# Fitting a nanobody to a bacterial single-stranded DNA-binding protein

A surface that mixes exposed aromatic rings with charged side chains poses a chemical problem: a binder must cover the nonpolar parts while compensating polar groups for the water they lose. The site considered here, on a single-stranded DNA-binding protein from Bacillaceae, is such a surface.

Target sequence: MFNEIMLVGRLTKDPELRYTSDGVPVANVTLAVSRPFKNAAGEVEADFVNCTLWRKTAVNTAEYCEKGSIIGLSGRIQTRQYVNSEGERTFITEVVARSVRFLGESRKAHEPADA

Starting nanobody (VHH): QVQLQESGGGLVQPGGSLRLSCAASGFIIRFDIMYWVRQAPEKGLEWVSTIAGIGNTIYYKDSVKGRFTVSRDNAKNTLYLQMNSLKPEDAAQYYCAKDRDDNGPSPEISEETLYRGQGTQVTVSS

The predicted pose of the binder on its target:
Amino acid sequence: MFNEIMLVGRLTKDPELRYTSDGVPVANVTLAVSRPFKNAAGEVEADFVNCTLWRKTAVNTAEYCEKGSIIGLSGRIQTRQYVNSEGERTFITEVVARSVRFLGESRKAHEPADA
Amino acid sequence: QVQLQESGGGLVQPGGSLRLSCAASGFIIRFDIMYWVRQAPEKGLEWVSTIAGIGNTIYYKDSVKGRFTVSRDNAKNTLYLQMNSLKPEDAAQYYCAKDRDDNGPSPEISEETLYRGQGTQVTVSS
């Protein structure tokens, strides 16, 4: 059963660490992933990919990264549905990270960089 | 070899206090996510608190917030749980724990996701 994704991109905002009702650390981030080609105007567009980080990956990304940080991420694609306030089914596609690699300088010297 | 050894449990009256200790070896507690969890007889594992990150981000179950305080002494590689204003519902076997999974994106707290010690018993008598 094949469900694997690998991305390199920039965080679109500071990672925000949250906790579930059972105390498990989680962070939701969006990666800007540049396309390998230019559009008609000569500009490189990006794809904005929603990613969910759990546990150590969430904690370490929130501690070491900020808006604009470059990370490498491997994981899987996951979809979920929910019913919005208007009764409509809404589909969300996200990447659930298995591992993250920080591809810039650590902001906190002497601390672990990768999760 | 990850090892966790809890101590400091005992019998207290309602409203009393206890301080639990967790001596850790085989890993550096400062760089890990640590939990306190508890289990009452014939019940599942219940999360109590999490301490994470180098900034000591701490999160508590609502029912213990304001009564319990987590701390750690990185020089001694030891985690603490100060329990004040104890209630009969707090009686349980208390465990300190760390994540088993280096890579897994699991949202669950269970025996399959945690290393834990043998625990220490907290009994609250009327």

Every structure and every gain, loss or neutral effect below is a computational estimate, not a measurement. Each design is compared with the parent sequence, meaning the best so far. Numbering is sequential along each chain, not by an antibody scheme, and the nanobody's variable loops are called CDR1, CDR2 and CDR3.

## 1. P107F

Binder P107, in CDR3, rests against target W54. Changing it to phenylalanine is predicted to be neutral, and proline stays. The new ring also meets W54, so either side chain seems to serve. Binder D102 gains contacts with target K56, without a net benefit.

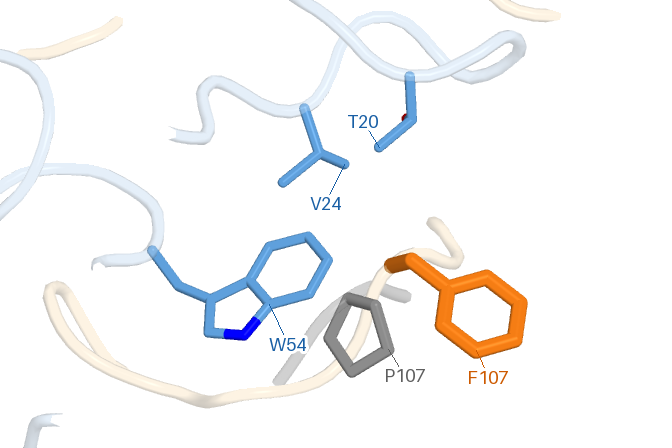
P107F near target T20, V24 and W54, with the old side chain gray, the new one orange and target residues blue. These views use one predicted model apiece and draw its polar contacts as dashes; the text follows the consensus of the predictions, so the two can differ.

## 2. I33Y

Tyrosine replaces binder I33, a CDR1 residue nestled among target P25, R55, K56 and V59. The design scores far below the parent sequence and is dropped. No reliable pose emerges, plausibly because the rigid ring is too large for this space.

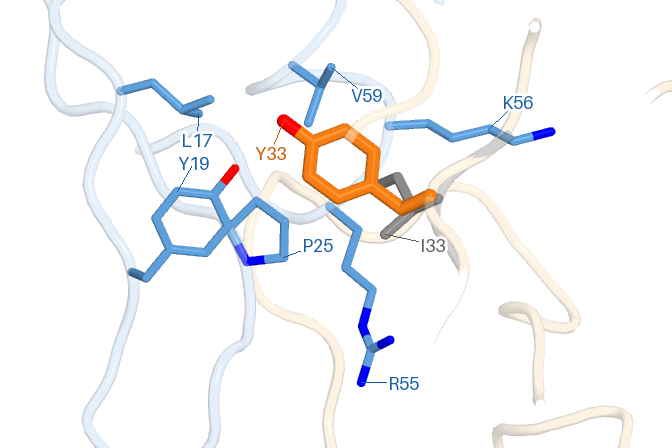
I33Y laid onto the parent's pose, with target residues including P25, R55, K56 and V59.

## 3. D32I

Binder D32, in CDR1, forms a salt bridge with target K56. Isoleucine here scores about level with the parent sequence and is not kept. It finds no steady partner, and binder I33 and T57 lose contact with target P25 and Y19, respectively. The bridge may barely repay the cost of stripping water from its charges.

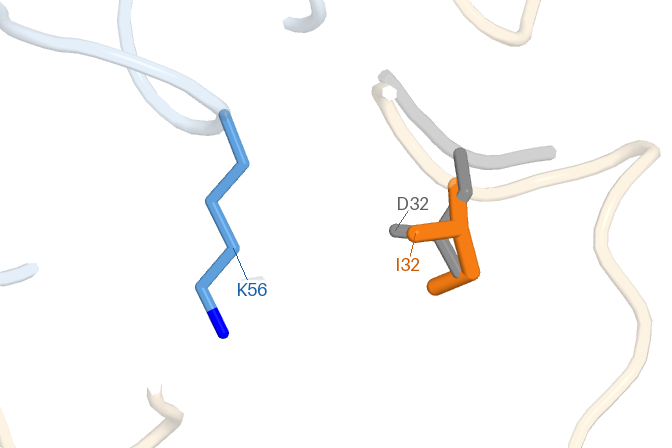
D32I beside target K56.

## 4. I33F

This change puts phenylalanine where binder I33 meets target P25, R55, K56 and V59. The calculation strongly disfavors it, so isoleucine remains. Again the pose is uncertain. Since phenylalanine lacks tyrosine's hydroxyl, aromatic bulk is the likely shared problem.

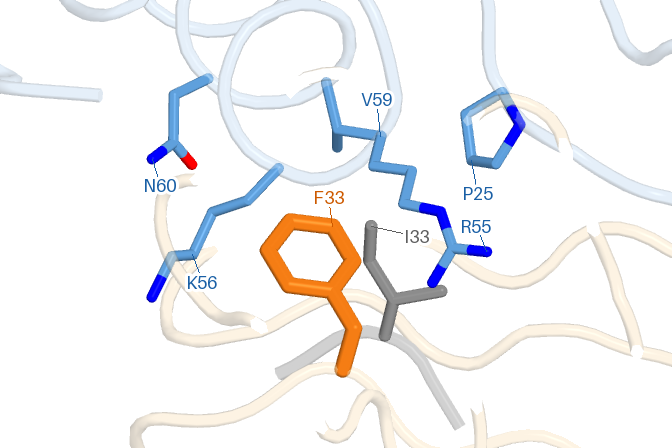
I33F with target P25, R55, K56, V59 and N60.

## 5. T50M

In CDR2, binder T50 lies against target Y19 and hydrogen-bonds to the backbone of target G23. Methionine is predicted to impair binding greatly and is discarded. The complex cannot be placed with confidence, but a longer side chain without a hydroxyl would probably forfeit both the fit and the bond.

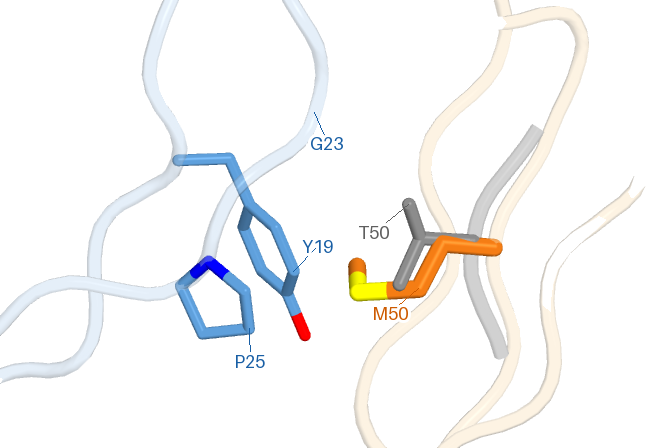
T50M laid onto the parent's pose, near target Y19, G23 and P25.

## 6. D99E

Binder D99, in CDR3, lies alongside target R55 and pairs with its charge. Lengthening it to glutamate is predicted to be neutral, leaving the parent sequence as it is. Both interactions persist, and binder P107 and I109 add backbone hydrogen bonds to target T20 and D22. The flexible arginine can apparently accommodate either acid.

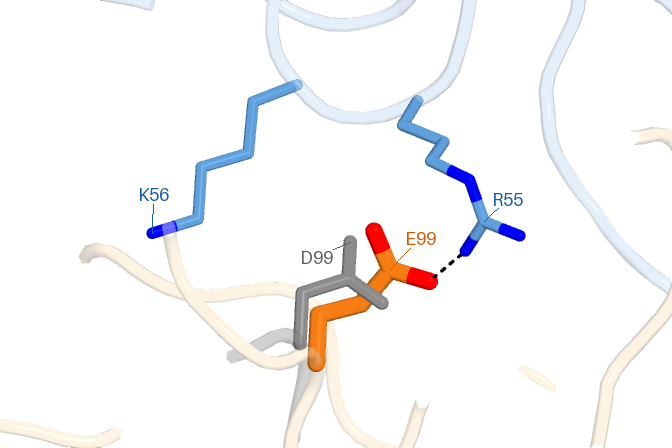
D99E near target R55 and K56.

## 7. I109V

Valine shortens binder I109, which contacts target D22 and V24 from CDR3. The calculation has no clear preference, so isoleucine stays. Valine keeps D22 but lets go of V24, suggesting that the latter contact contributes little.

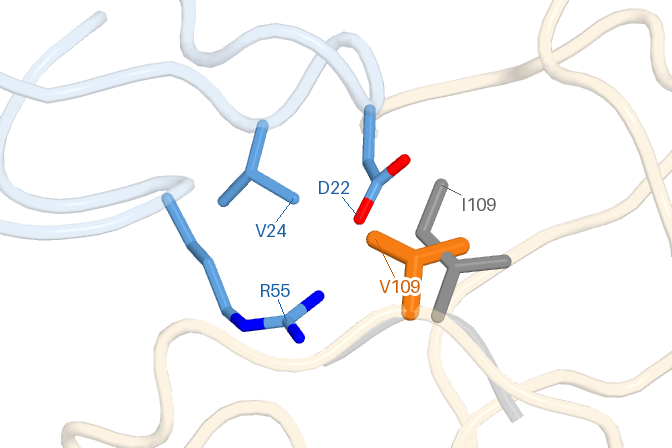
I109V with target D22, V24 and R55.

## 8. I54K

Binder I54, in CDR2, only grazes the target's helical residues E63 and Y64. With lysine, the design scores much like its parent and is set aside. Lysine lies against Y64 and hydrogen-bonds to it, while its backbone bonds to E63. These bonds may simply replace ones made with water.

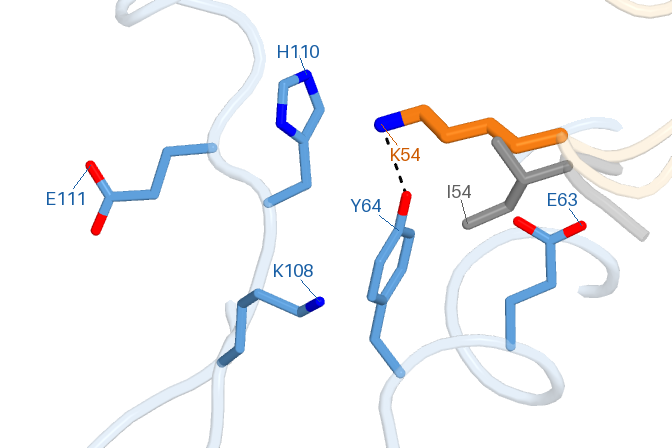
I54K with target residues including E63 and Y64.

## 9. N103R

Arginine replaces binder N103, a CDR3 residue in faint contact with target R98. The predicted effect is neutral, and the change is not carried forward. Arginine merely brushes target A97, R98 and S99, probably too loosely to matter.

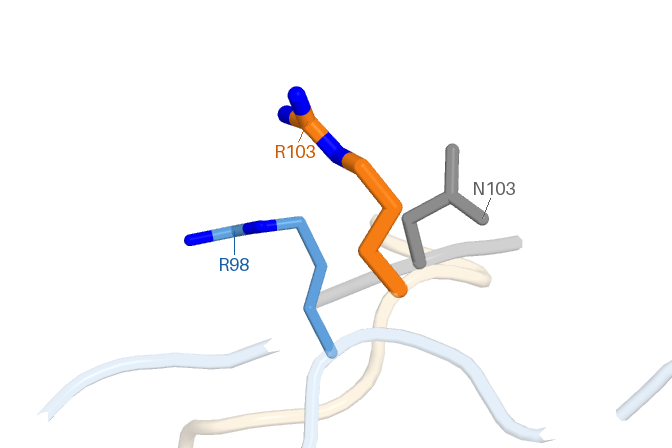
N103R beside target R98.

## 10. G53E

Binder G53, in CDR2, sits just within reach of target V59 and E63. Glutamate is neither favored nor disfavored, so glycine remains. The acid has no stable partner. Binder I54 takes over from A52 against target V59, binder T57 bonds to target Y19 as T50 leaves it, and binder I33 loses target P25. These shifts may cancel out.

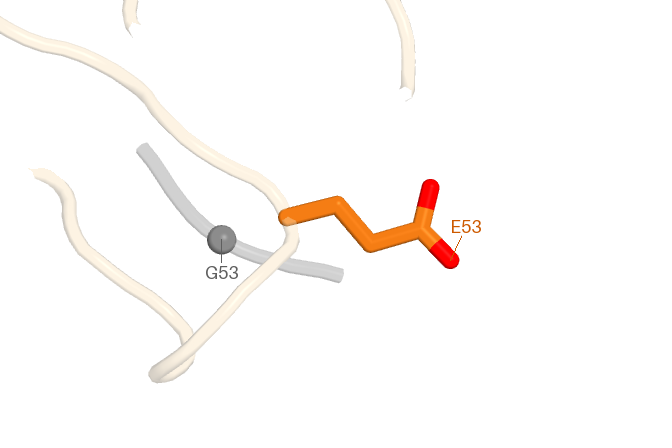
G53E, with the parent binder laid onto the new pose.

## 11. F31D

In CDR1, binder F31 lightly touches target K56 and E111. Aspartate scores about the same and is not adopted. It hydrogen-bonds to K56 through its backbone, so its negative charge appears to go unused.

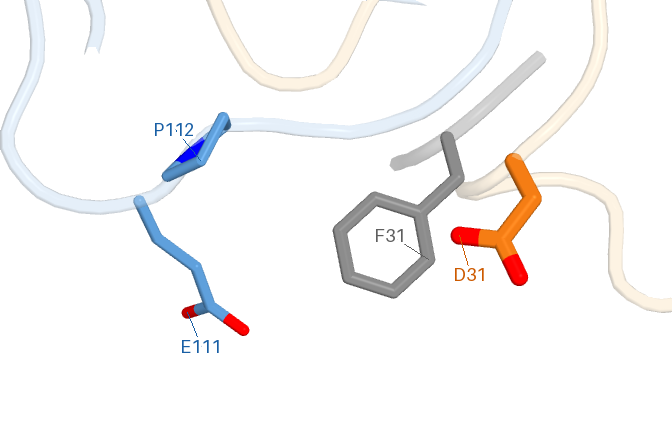
F31D near target E111 and P112.

## 12. G104S

Serine adds a small side chain at binder G104, a CDR3 position that skims target R55. The change is predicted to improve binding and enters the parent sequence. S104 settles against R55 and makes a backbone hydrogen bond to it. Binder D102 also closes on target K56, forming a salt bridge and a bond between backbones. Serine is less flexible than glycine and may steady the loop in this shape.

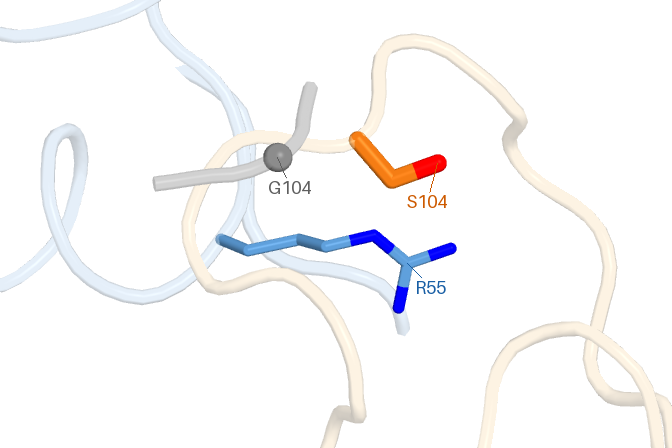
G104S beside target R55.

## 13. S106R

Binder S106, further along CDR3, hydrogen-bonds through its backbone to target R55. Arginine here is predicted to be deleterious and is rejected. That bond survives and binder D32 pairs with target K56, but binder D102 loses its backbone bond to K56 and S104 no longer rests on R55. A bulky cation beside these positive residues may unsettle the loop.

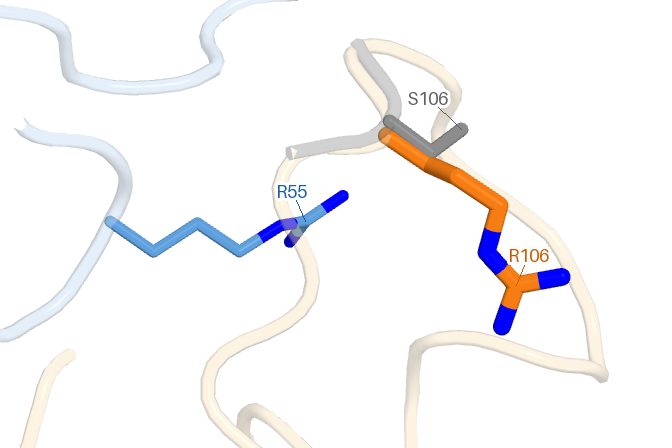
S106R beside target R55.

## 14. N56G

Binder N56, in CDR2, has no lasting contact with the target. The glycine design scores above the parent sequence and replaces it. G56 has no steady partner either, but in CDR3, P105 gains contact with target W54, and P107 and I109 gain backbone bonds to target T20 and D22. Binder T57 loses target Y19. The effect looks indirect, perhaps arising because glycine eases a turn in CDR2.

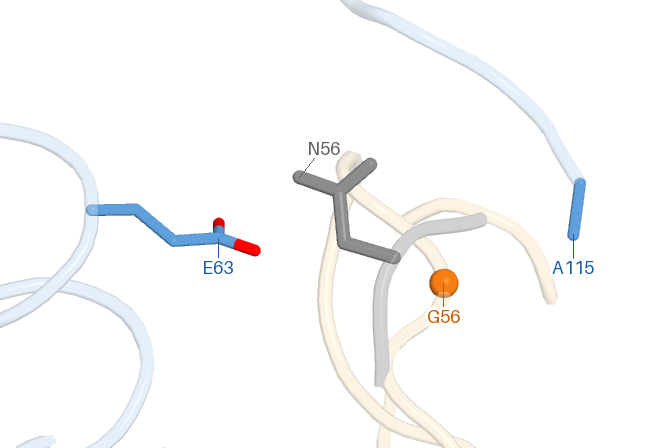
N56G with target E63 and A115.

## 15. F31K

In the current parent, the backbone of binder F31 hydrogen-bonds to target K56. Lysine is favored by the calculation and is carried forward. The bond remains, while binder I33 loses contact with K56 and binder N103 loses a hydrogen bond to target T57. These contacts do not explain the gain. Aspartate was neutral in an earlier parent, so removing the ring may not be enough by itself.

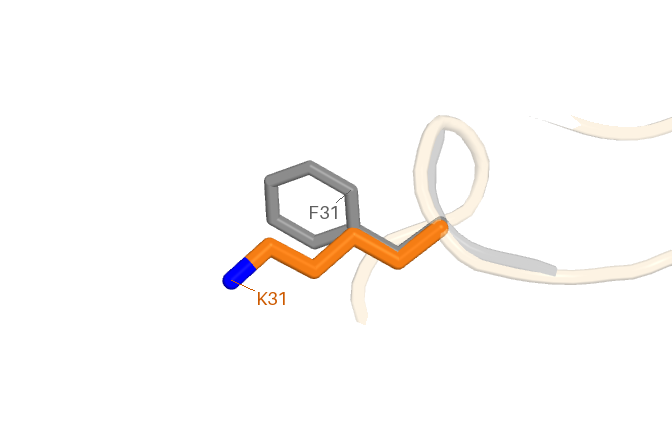
Close-up of the F31K change.

## 16. Y35F

Phenylalanine removes the hydroxyl from binder Y35, a CDR1 residue that hydrogen-bonds to target R55. This design scores below the parent sequence, which keeps tyrosine. The remaining ring only grazes target G23, making the lost bond the likely cause.

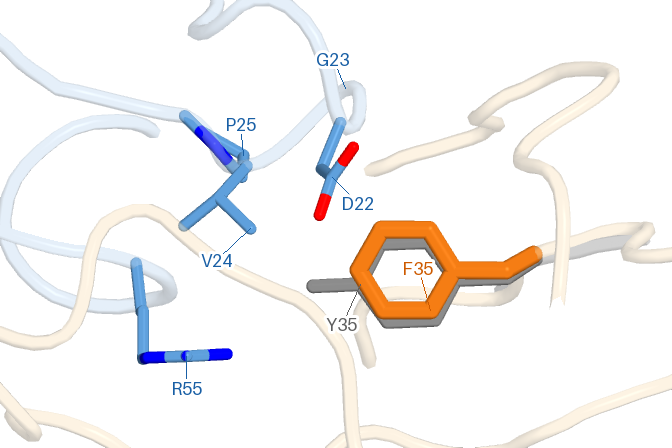
Y35F with target D22, G23, V24, P25 and R55.

## 17. T50N

Asparagine replaces binder T50, which still contacts target Y19 and bonds to the G23 backbone. The change is predicted to be strongly deleterious and is dropped. N50 keeps the bond but loses Y19, and binder D102 disengages from target K56; new contacts from binder I33, Y59 and I109 do not compensate. Taken with methionine, this suggests that the position needs compact nonpolar contact together with a hydrogen bond.

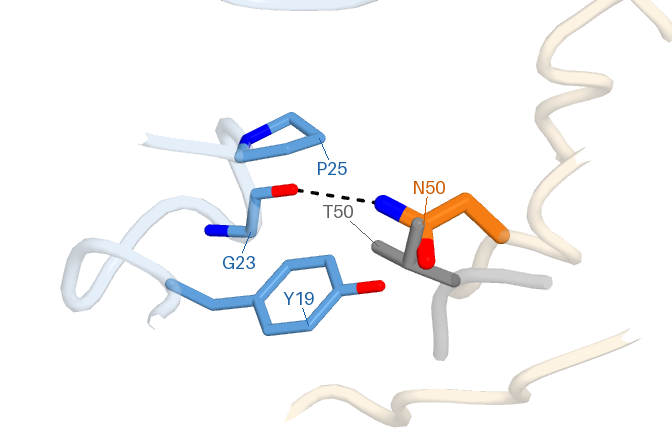
T50N near target Y19, G23 and P25.

## What the predictions favor

The best design, F31K/N56G/G104S, scores far above the start, and its interface is modelled with moderate confidence.

Final sequence: QVQLQESGGGLVQPGGSLRLSCAASGFIIRKDIMYWVRQAPEKGLEWVSTIAGIGGTIYYKDSVKGRFTVSRDNAKNTLYLQMNSLKPEDAAQYYCAKDRDDNSPSPEISEETLYRGQGTQVTVSS

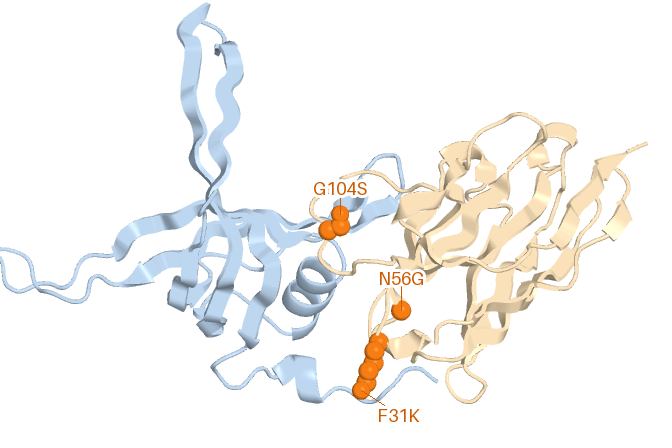
The final complex, with the target pale blue, the binder pale orange and side chains that differ from the start as orange spheres.

The predicted interface centers on target R55 and K56. Around R55, the predictions favor an acid at binder position 99, the hydroxyl of Y35, and a CDR3 that offers backbone bonds from S104, S106 and E108. Serine is preferred to glycine at 104 and to arginine at 106. Binder D102 supplies the opposite charge for K56.

Nearby, the predictions favor compact, branched binder side chains: I33 against target P25, R55 and V59, and T50 between target Y19 and G23. Binder P105 and P107 cover target W54. Lysine at binder 31 and glycine at 56 are favored for less clear reasons, while positions 32, 53, 54, 103, 107 and 109 tolerate the changes tried. The calculation argues against arginine at 106, losing the hydroxyl at 35 and, most strongly, aromatic rings at 33 and methionine or asparagine at 50.